Target, 60S ribosomal protein L32 from Bilateria: MTAIRPLTKRRLVKKRVKKFIRHQSDRYVKLKPNWRKPKGIDNRVRRRFKGQYLMPNIGYGSNKKTKHVCPDGFKKVLIHNIKELEVLLMQNRVFSAEIAHSVSSKKRKEIVERAQQLAIKITNPNARLRSEEHE

Starting nanobody, numbered sequentially: QVQLQESGGGLVQAGGSLRLSCAASGTTDGITAMGWYRQAPGKEREFVAAIGIDDGTNYADSVKGRFTISRDNAKNTVYLQMNSLKPEDTAVYYCAVPIYRPRGARLEMYWGQGTQVTVSS

The site spans the target's helical E86–M90, strand residues K75–L78 and F95, and loop residues L7, H68, Q91 and N92. All structures and binding outcomes here come from computation, not measurement. Each step mutates the template, the best nanobody so far, whose binding loops are CDR1–3.

## Step 1

CDR1's G35 grazes target M90, CDR2's I53 grazes target L7 and Q91, and CDR3's L107 nestles among target V77, V87, L88 and F95. What does G35I+I53L+L107R do to predicted binding?

It falls sharply, and no reliable complex emerges. Arginine's charge plausibly clashes with that hydrophobic pocket, though the other mutations may contribute.

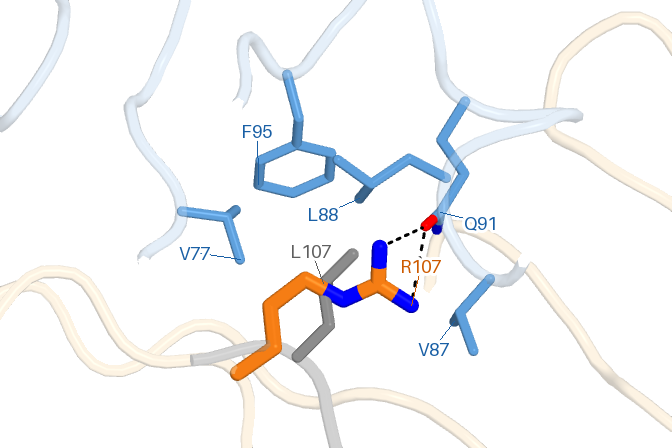
L107R near target V77, V87, L88 and F95, with the old side chain gray, the new orange and the target blue. Each close-up shows one of several predicted models, with close polar atoms joined by dashes; the text goes by what most predictions agree on, which may be fewer bonds.

## Step 2

CDR2's N58 hydrogen-bonds to the backbone of target L89. Does I53Q+N58R+L107D, which also changes the peripheral I53 and the pocket leucine, improve the modelled fit?

No, it worsens greatly, leaving the pose uncertain. Burying aspartate away from water is probably costly.

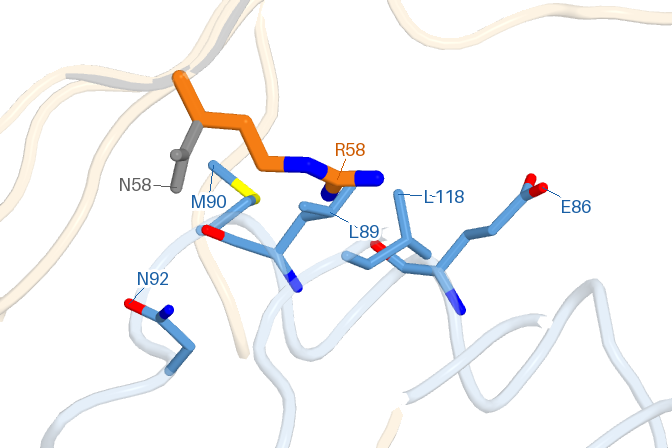
N58R overlaid on the template's pose, near target L89, M90 and N92.

## Step 3

CDR3's Y100 lies against target H68, K75, V77 and F95 and hydrogen-bonds to target K76's backbone. Would N58I+Y100M+L107W be an upgrade?

No, a large predicted downgrade, without a trustworthy pose. Methionine lacks tyrosine's ring and hydroxyl, and tryptophan may overfill the pocket.

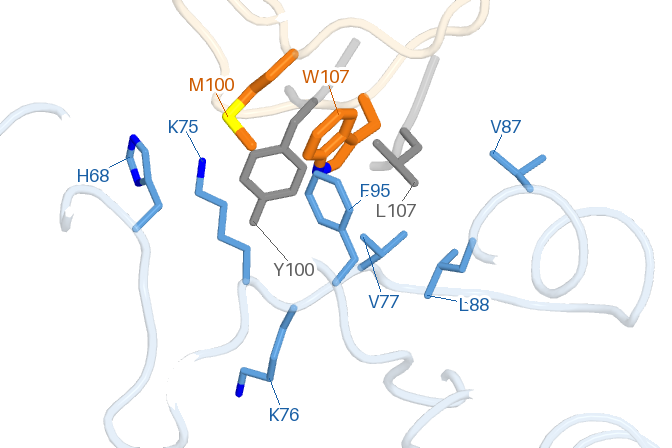
L107W+Y100M overlaid on the template's pose, near target K76, V77 and F95.

## Step 4

CDR1's M34 brushes target M90, CDR2's G52 has no lasting contact, and CDR3's P98 rests on target M90. Does M34R+G52D+P98I damage binding?

It doesn't; predicted binding improves, and this becomes the template. R34 stays marginal, while D52, I98 and the unchanged T32 press against target Q91, with I98 still on target M90. This closer fit may outweigh the contacts lost by the nanobody's D54 and Y100, but no mutation earns individual credit.

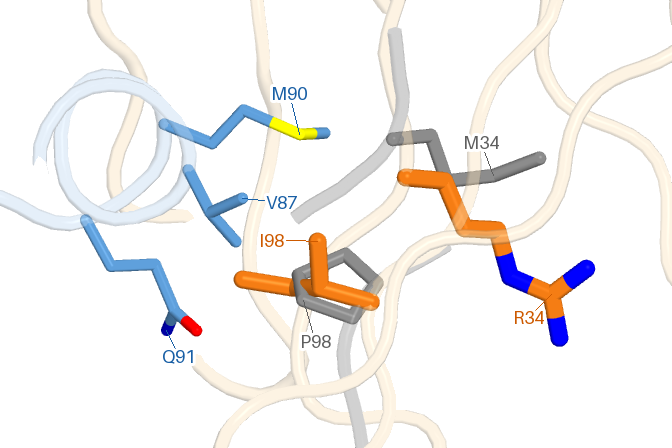
P98I+M34R beside target V87, M90 and Q91.

## Step 5

CDR1's T32 hydrogen-bonds to target Q91 and touches target F95, while CDR3's R106 skims target V77. Can T32L+R106L+L107F, which also replaces the pocket leucine, out-bind the template?

No, it is predicted to fall far short, with no dependable placement. Phenylalanine is hydrophobic, but its rigid ring may be the wrong shape.

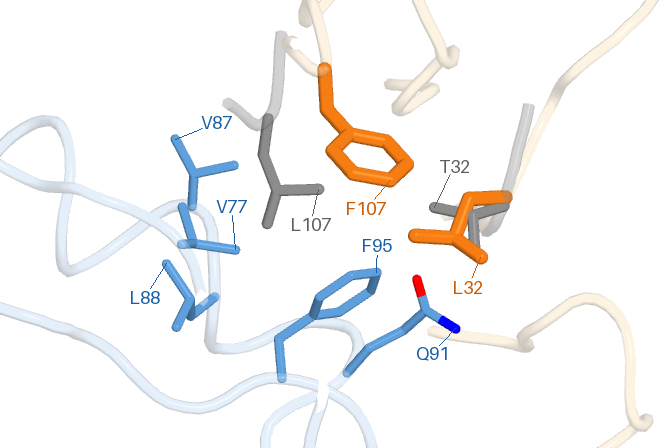
L107F+T32L overlaid on the template's pose, near target V87, Q91 and F95.

## Step 6

The nanobody's N58 now hydrogen-bonds to target L89 and N92, while R34 grazes target M90 and I98 covers target M90 and Q91. What follows from R34G+N58D+I98V?

Predicted binding drops steeply, with no credible pose to explain why. Glycine might loosen CDR1, or aspartate's charge might sit badly beside a backbone carbonyl.

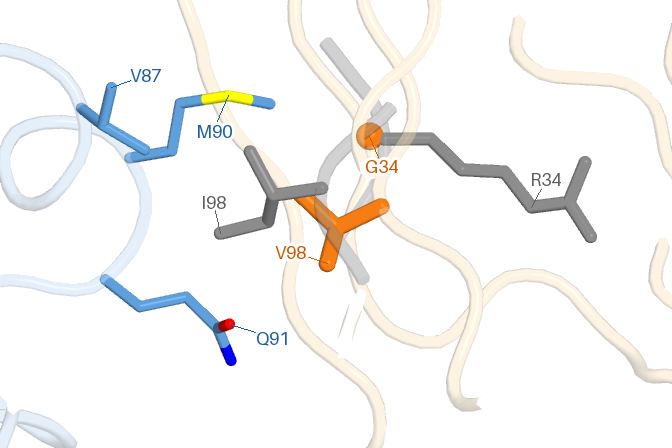
I98V+R34G overlaid on the template's pose, near target M90 and Q91.

## Step 7

CDR2's A50 touches target M90, and CDR3's A105 pairs backbone to backbone with target L78. Does enlarging both, and the pocket leucine, through A50L+A105L+L107Y improve complementarity?

No, predicted binding worsens and the pose shifts. L50 meets target Q91, L105 only grazes target K76, and Y107 moves to target H68 and K75–V77, pairing with the strand's backbone. The original fit apparently cannot hold this combined bulk.

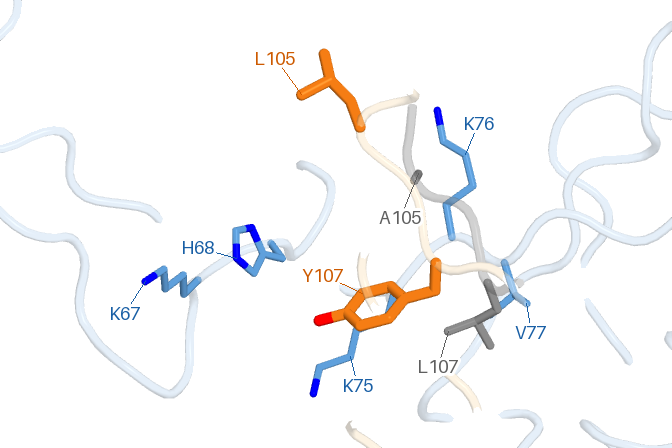
L107Y+A105L near target H68 and K75–V77, with the old binder overlaid on the new pose.

## Step 8

The nanobody's G35 and CDR3's G104 lightly touch target M90 and L78, respectively. Suppose someone replaced both and shortened the pocket leucine with G35N+G104R+L107V: an upgrade?

No, a predicted downgrade. V107 keeps leucine's partners and R104 stays marginal, but N35 makes no lasting contact. Framework residues Y37 and F47 lose target M90 and L89, suggesting that a side chain at 35 unsettles this face.

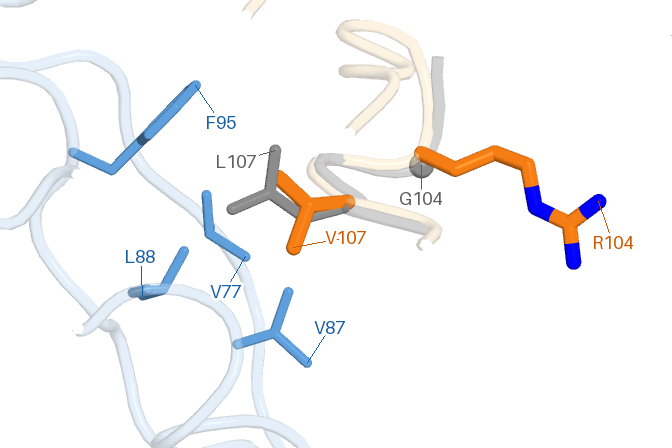
L107V+G104R near target V77, V87, L88 and F95.

## Step 9

The nanobody's A50 adjoins target M90, R106 skims target V77, and L107 fills the pocket. Does A50I+R106L+L107E damage binding?

It does; predicted binding suffers badly and the pose is unresolved. Another charge in the hydrophobic pocket is a likely cause, though crowding at 50 is also possible.

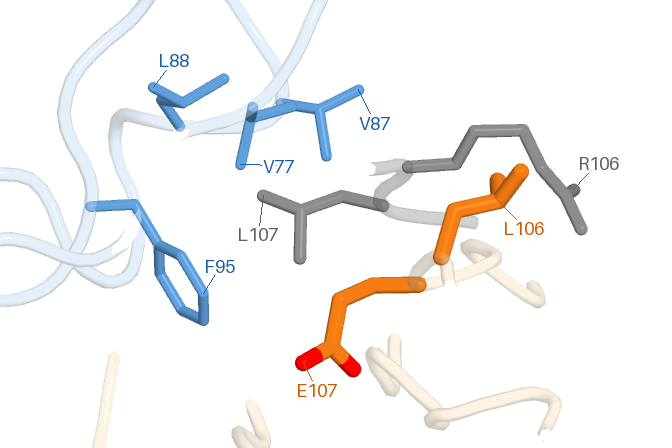
L107E+R106L overlaid on the template's pose, near target V77, V87 and F95.

## Step 10

Can R34V+N58L+I98E out-bind the template by changing the nanobody's marginal R34, its hydrogen bonder N58 and its cover for target M90 and Q91?

No, the prediction is roughly a tie. V34 stays marginal, L58 leans on target M90, and E98 touches target V87 and M90 while hydrogen-bonding to target Q91. These contacts may offset those lost at nanobody positions 32, 52 and 58, so N58's hydrogen bonds look replaceable.

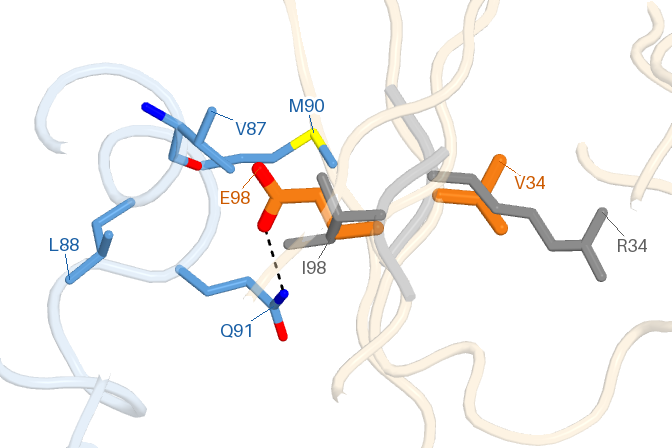
I98E+R34V beside target V87, M90 and Q91.

## Step 11

The nanobody's R34 borders target M90, D52 lies against target Q91, and L107 occupies the pocket. How does R34K+D52E+L107N affect predicted binding?

It is greatly reduced. K34 and E52 keep their predecessors' contacts, but N107 retains only target V77. Asparagine approaches leucine's size, so its polarity is the probable problem.

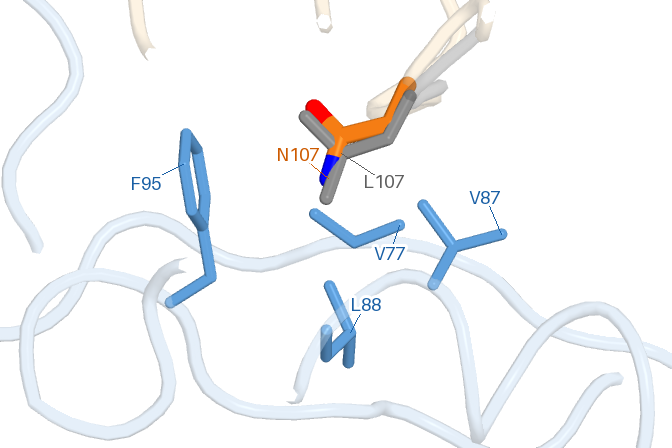
L107N near target V77, V87, L88 and F95.

## Step 12

The nanobody's G35 and I98 both border target M90, near the pocket holding L107. Does G35L+I98M+L107H improve the modelled fit?

No, it becomes much worse, and no convincing pose forms. Histidine's polar ring and the bulk at 35 are both suspects.

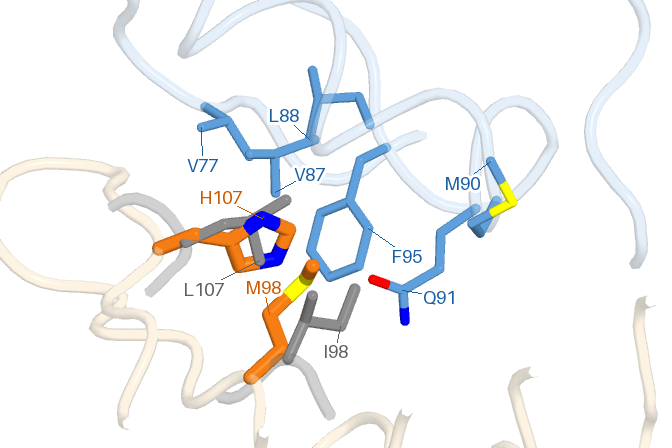
L107H+I98M overlaid on the template's pose, near target V87, M90 and F95.

## Step 13

The nanobody's T32 hydrogen-bonds to target Q91, while G104 grazes target L78 and A105 pairs with its backbone. Would T32N+G104Y+A105L be an upgrade?

No, the prediction is more of a wash. N32 makes only faint contact and Y104 none that lasts. L105 keeps the backbone pairing and lies along target K76–L78, so leucine here need not displace the nanobody.

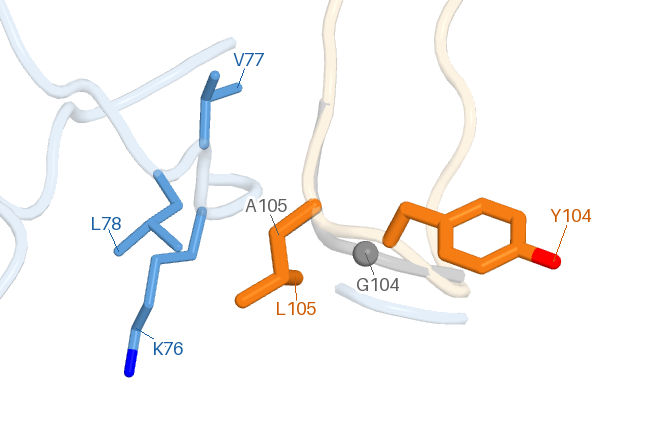
A105L+G104Y beside target K76, V77 and L78.

## Step 14

The nanobody's T32, D52 and I98 all surround target Q91. Does T32E+D52T+I98V damage binding?

It doesn't; predicted binding holds about steady. E32 trades target Q91 for a salt bridge with target K75, T52 adds target V94, and V98 adds target V87. The exchanges seem to balance, making I98V an unlikely sole culprit in step 6.

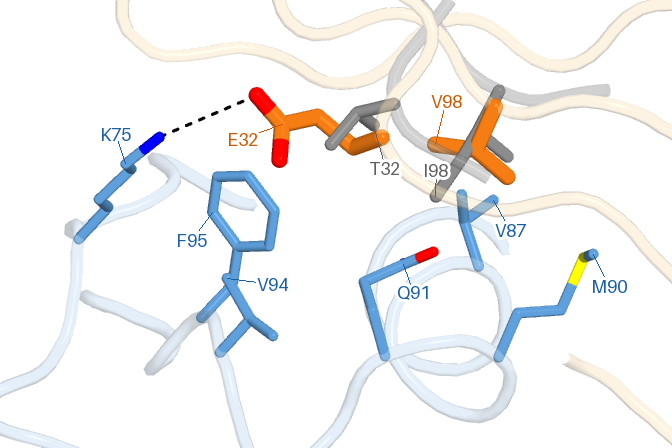
T32E+I98V near target K75, V87, M90 and Q91.

## Step 15

In CDR1, T32 and A33 touch target Q91, and G35 brushes target M90. Can T32V+A33Y+G35D out-bind the template?

No, its predicted binding is far weaker. Y33 reaches target F95, but V32 loses the hydrogen bonds and D35 finds no steady partner. The nanobody's Y37, F47 and A50 lose their hold on the target helix, echoing step 8 and again casting suspicion on position 35.

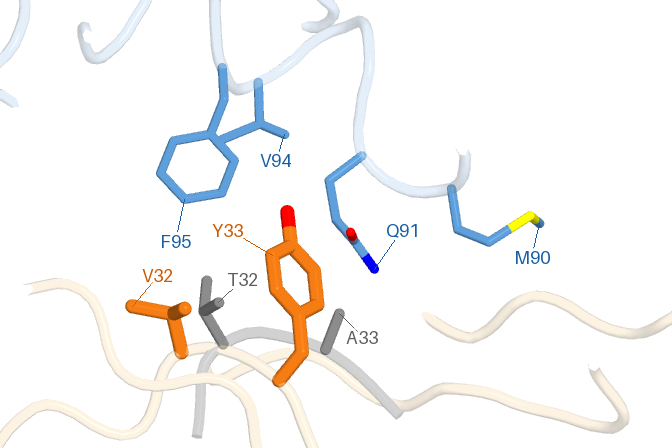
A33Y+T32V near target M90, Q91 and F95.

## Step 16

In CDR2, D52 touches target Q91 and G56 grazes target L7. What does D52H+G56F+L107M, which also swaps the pocket leucine, mean for predicted binding?

It is much reduced. Yet M107 keeps the pocket contacts, H52 adds target V94, and F56 meets target L7 and R93. The nanobody's T32 loses some grip on target Q91, but the contacts hardly explain so large a drop.

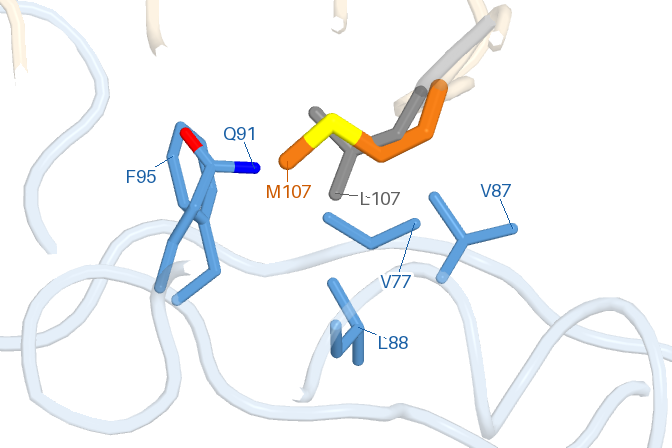
L107M among target V77, V87, L88 and F95.

## Step 17

The nanobody's T32 hydrogen-bonds to target Q91, G56 grazes target L7, and CDR3's M109 rests on target V87 and M90. Does T32D+G56I+M109A improve complementarity?

Yes, predicted binding improves, and this becomes the template. D32 only brushes target Q91, but D52 now hydrogen-bonds to it. I56 settles against target L7, and A109 keeps only target V87. The nanobody's A33 gains target M90 and Y37 bonds to target E86's backbone. Trimming 109 may let the helix sit closer, though no variant isolates it.

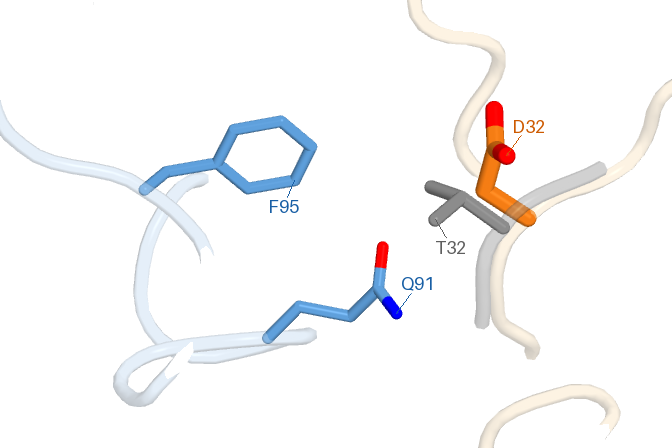
T32D near target Q91 and F95.

## What the target wants

The best design carries M34R+G52D+P98I and T32D+G56I+M109A. Its predicted binding is far better than the start's, with moderate confidence in the interface.

Final nanobody: QVQLQESGGGLVQAGGSLRLSCAASGTTDGIDARGWYRQAPGKEREFVAAIDIDDITNYADSVKGRFTISRDNAKNTVYLQMNSLKPEDTAVYYCAVIIYRPRGARLEAYWGQGTQVTVSS

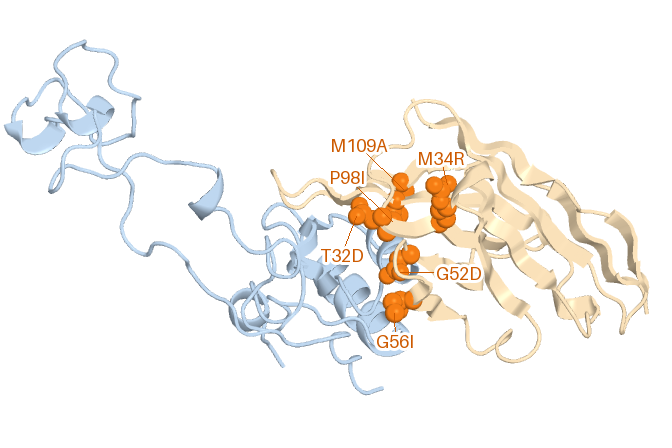
The final complex, with the target pale blue, the binder pale orange and changed side chains as orange spheres.

The predictions favor leucine at nanobody position 107, in the pocket of target V77, V87, L88 and F95. Every variant replacing it fares worse, though always alongside other mutations. Along the target strand, the favored design keeps Y100 against K75–V77 and pairs the backbone of 105 with target L78.

Around target L89–Q91, the predictions favor aromatic Y37 and F47, small A33 and A50, isoleucine at 98, and a short hydrogen-bonding residue such as D52. The nanobody's I56 covers target L7, and alanine suffices at 109. Positions 32, 34, 58, 98 and 105 tolerate some variety. The changes they disfavor most consistently are charged, polar or aromatic residues at 107, and any side chain tried in place of G35.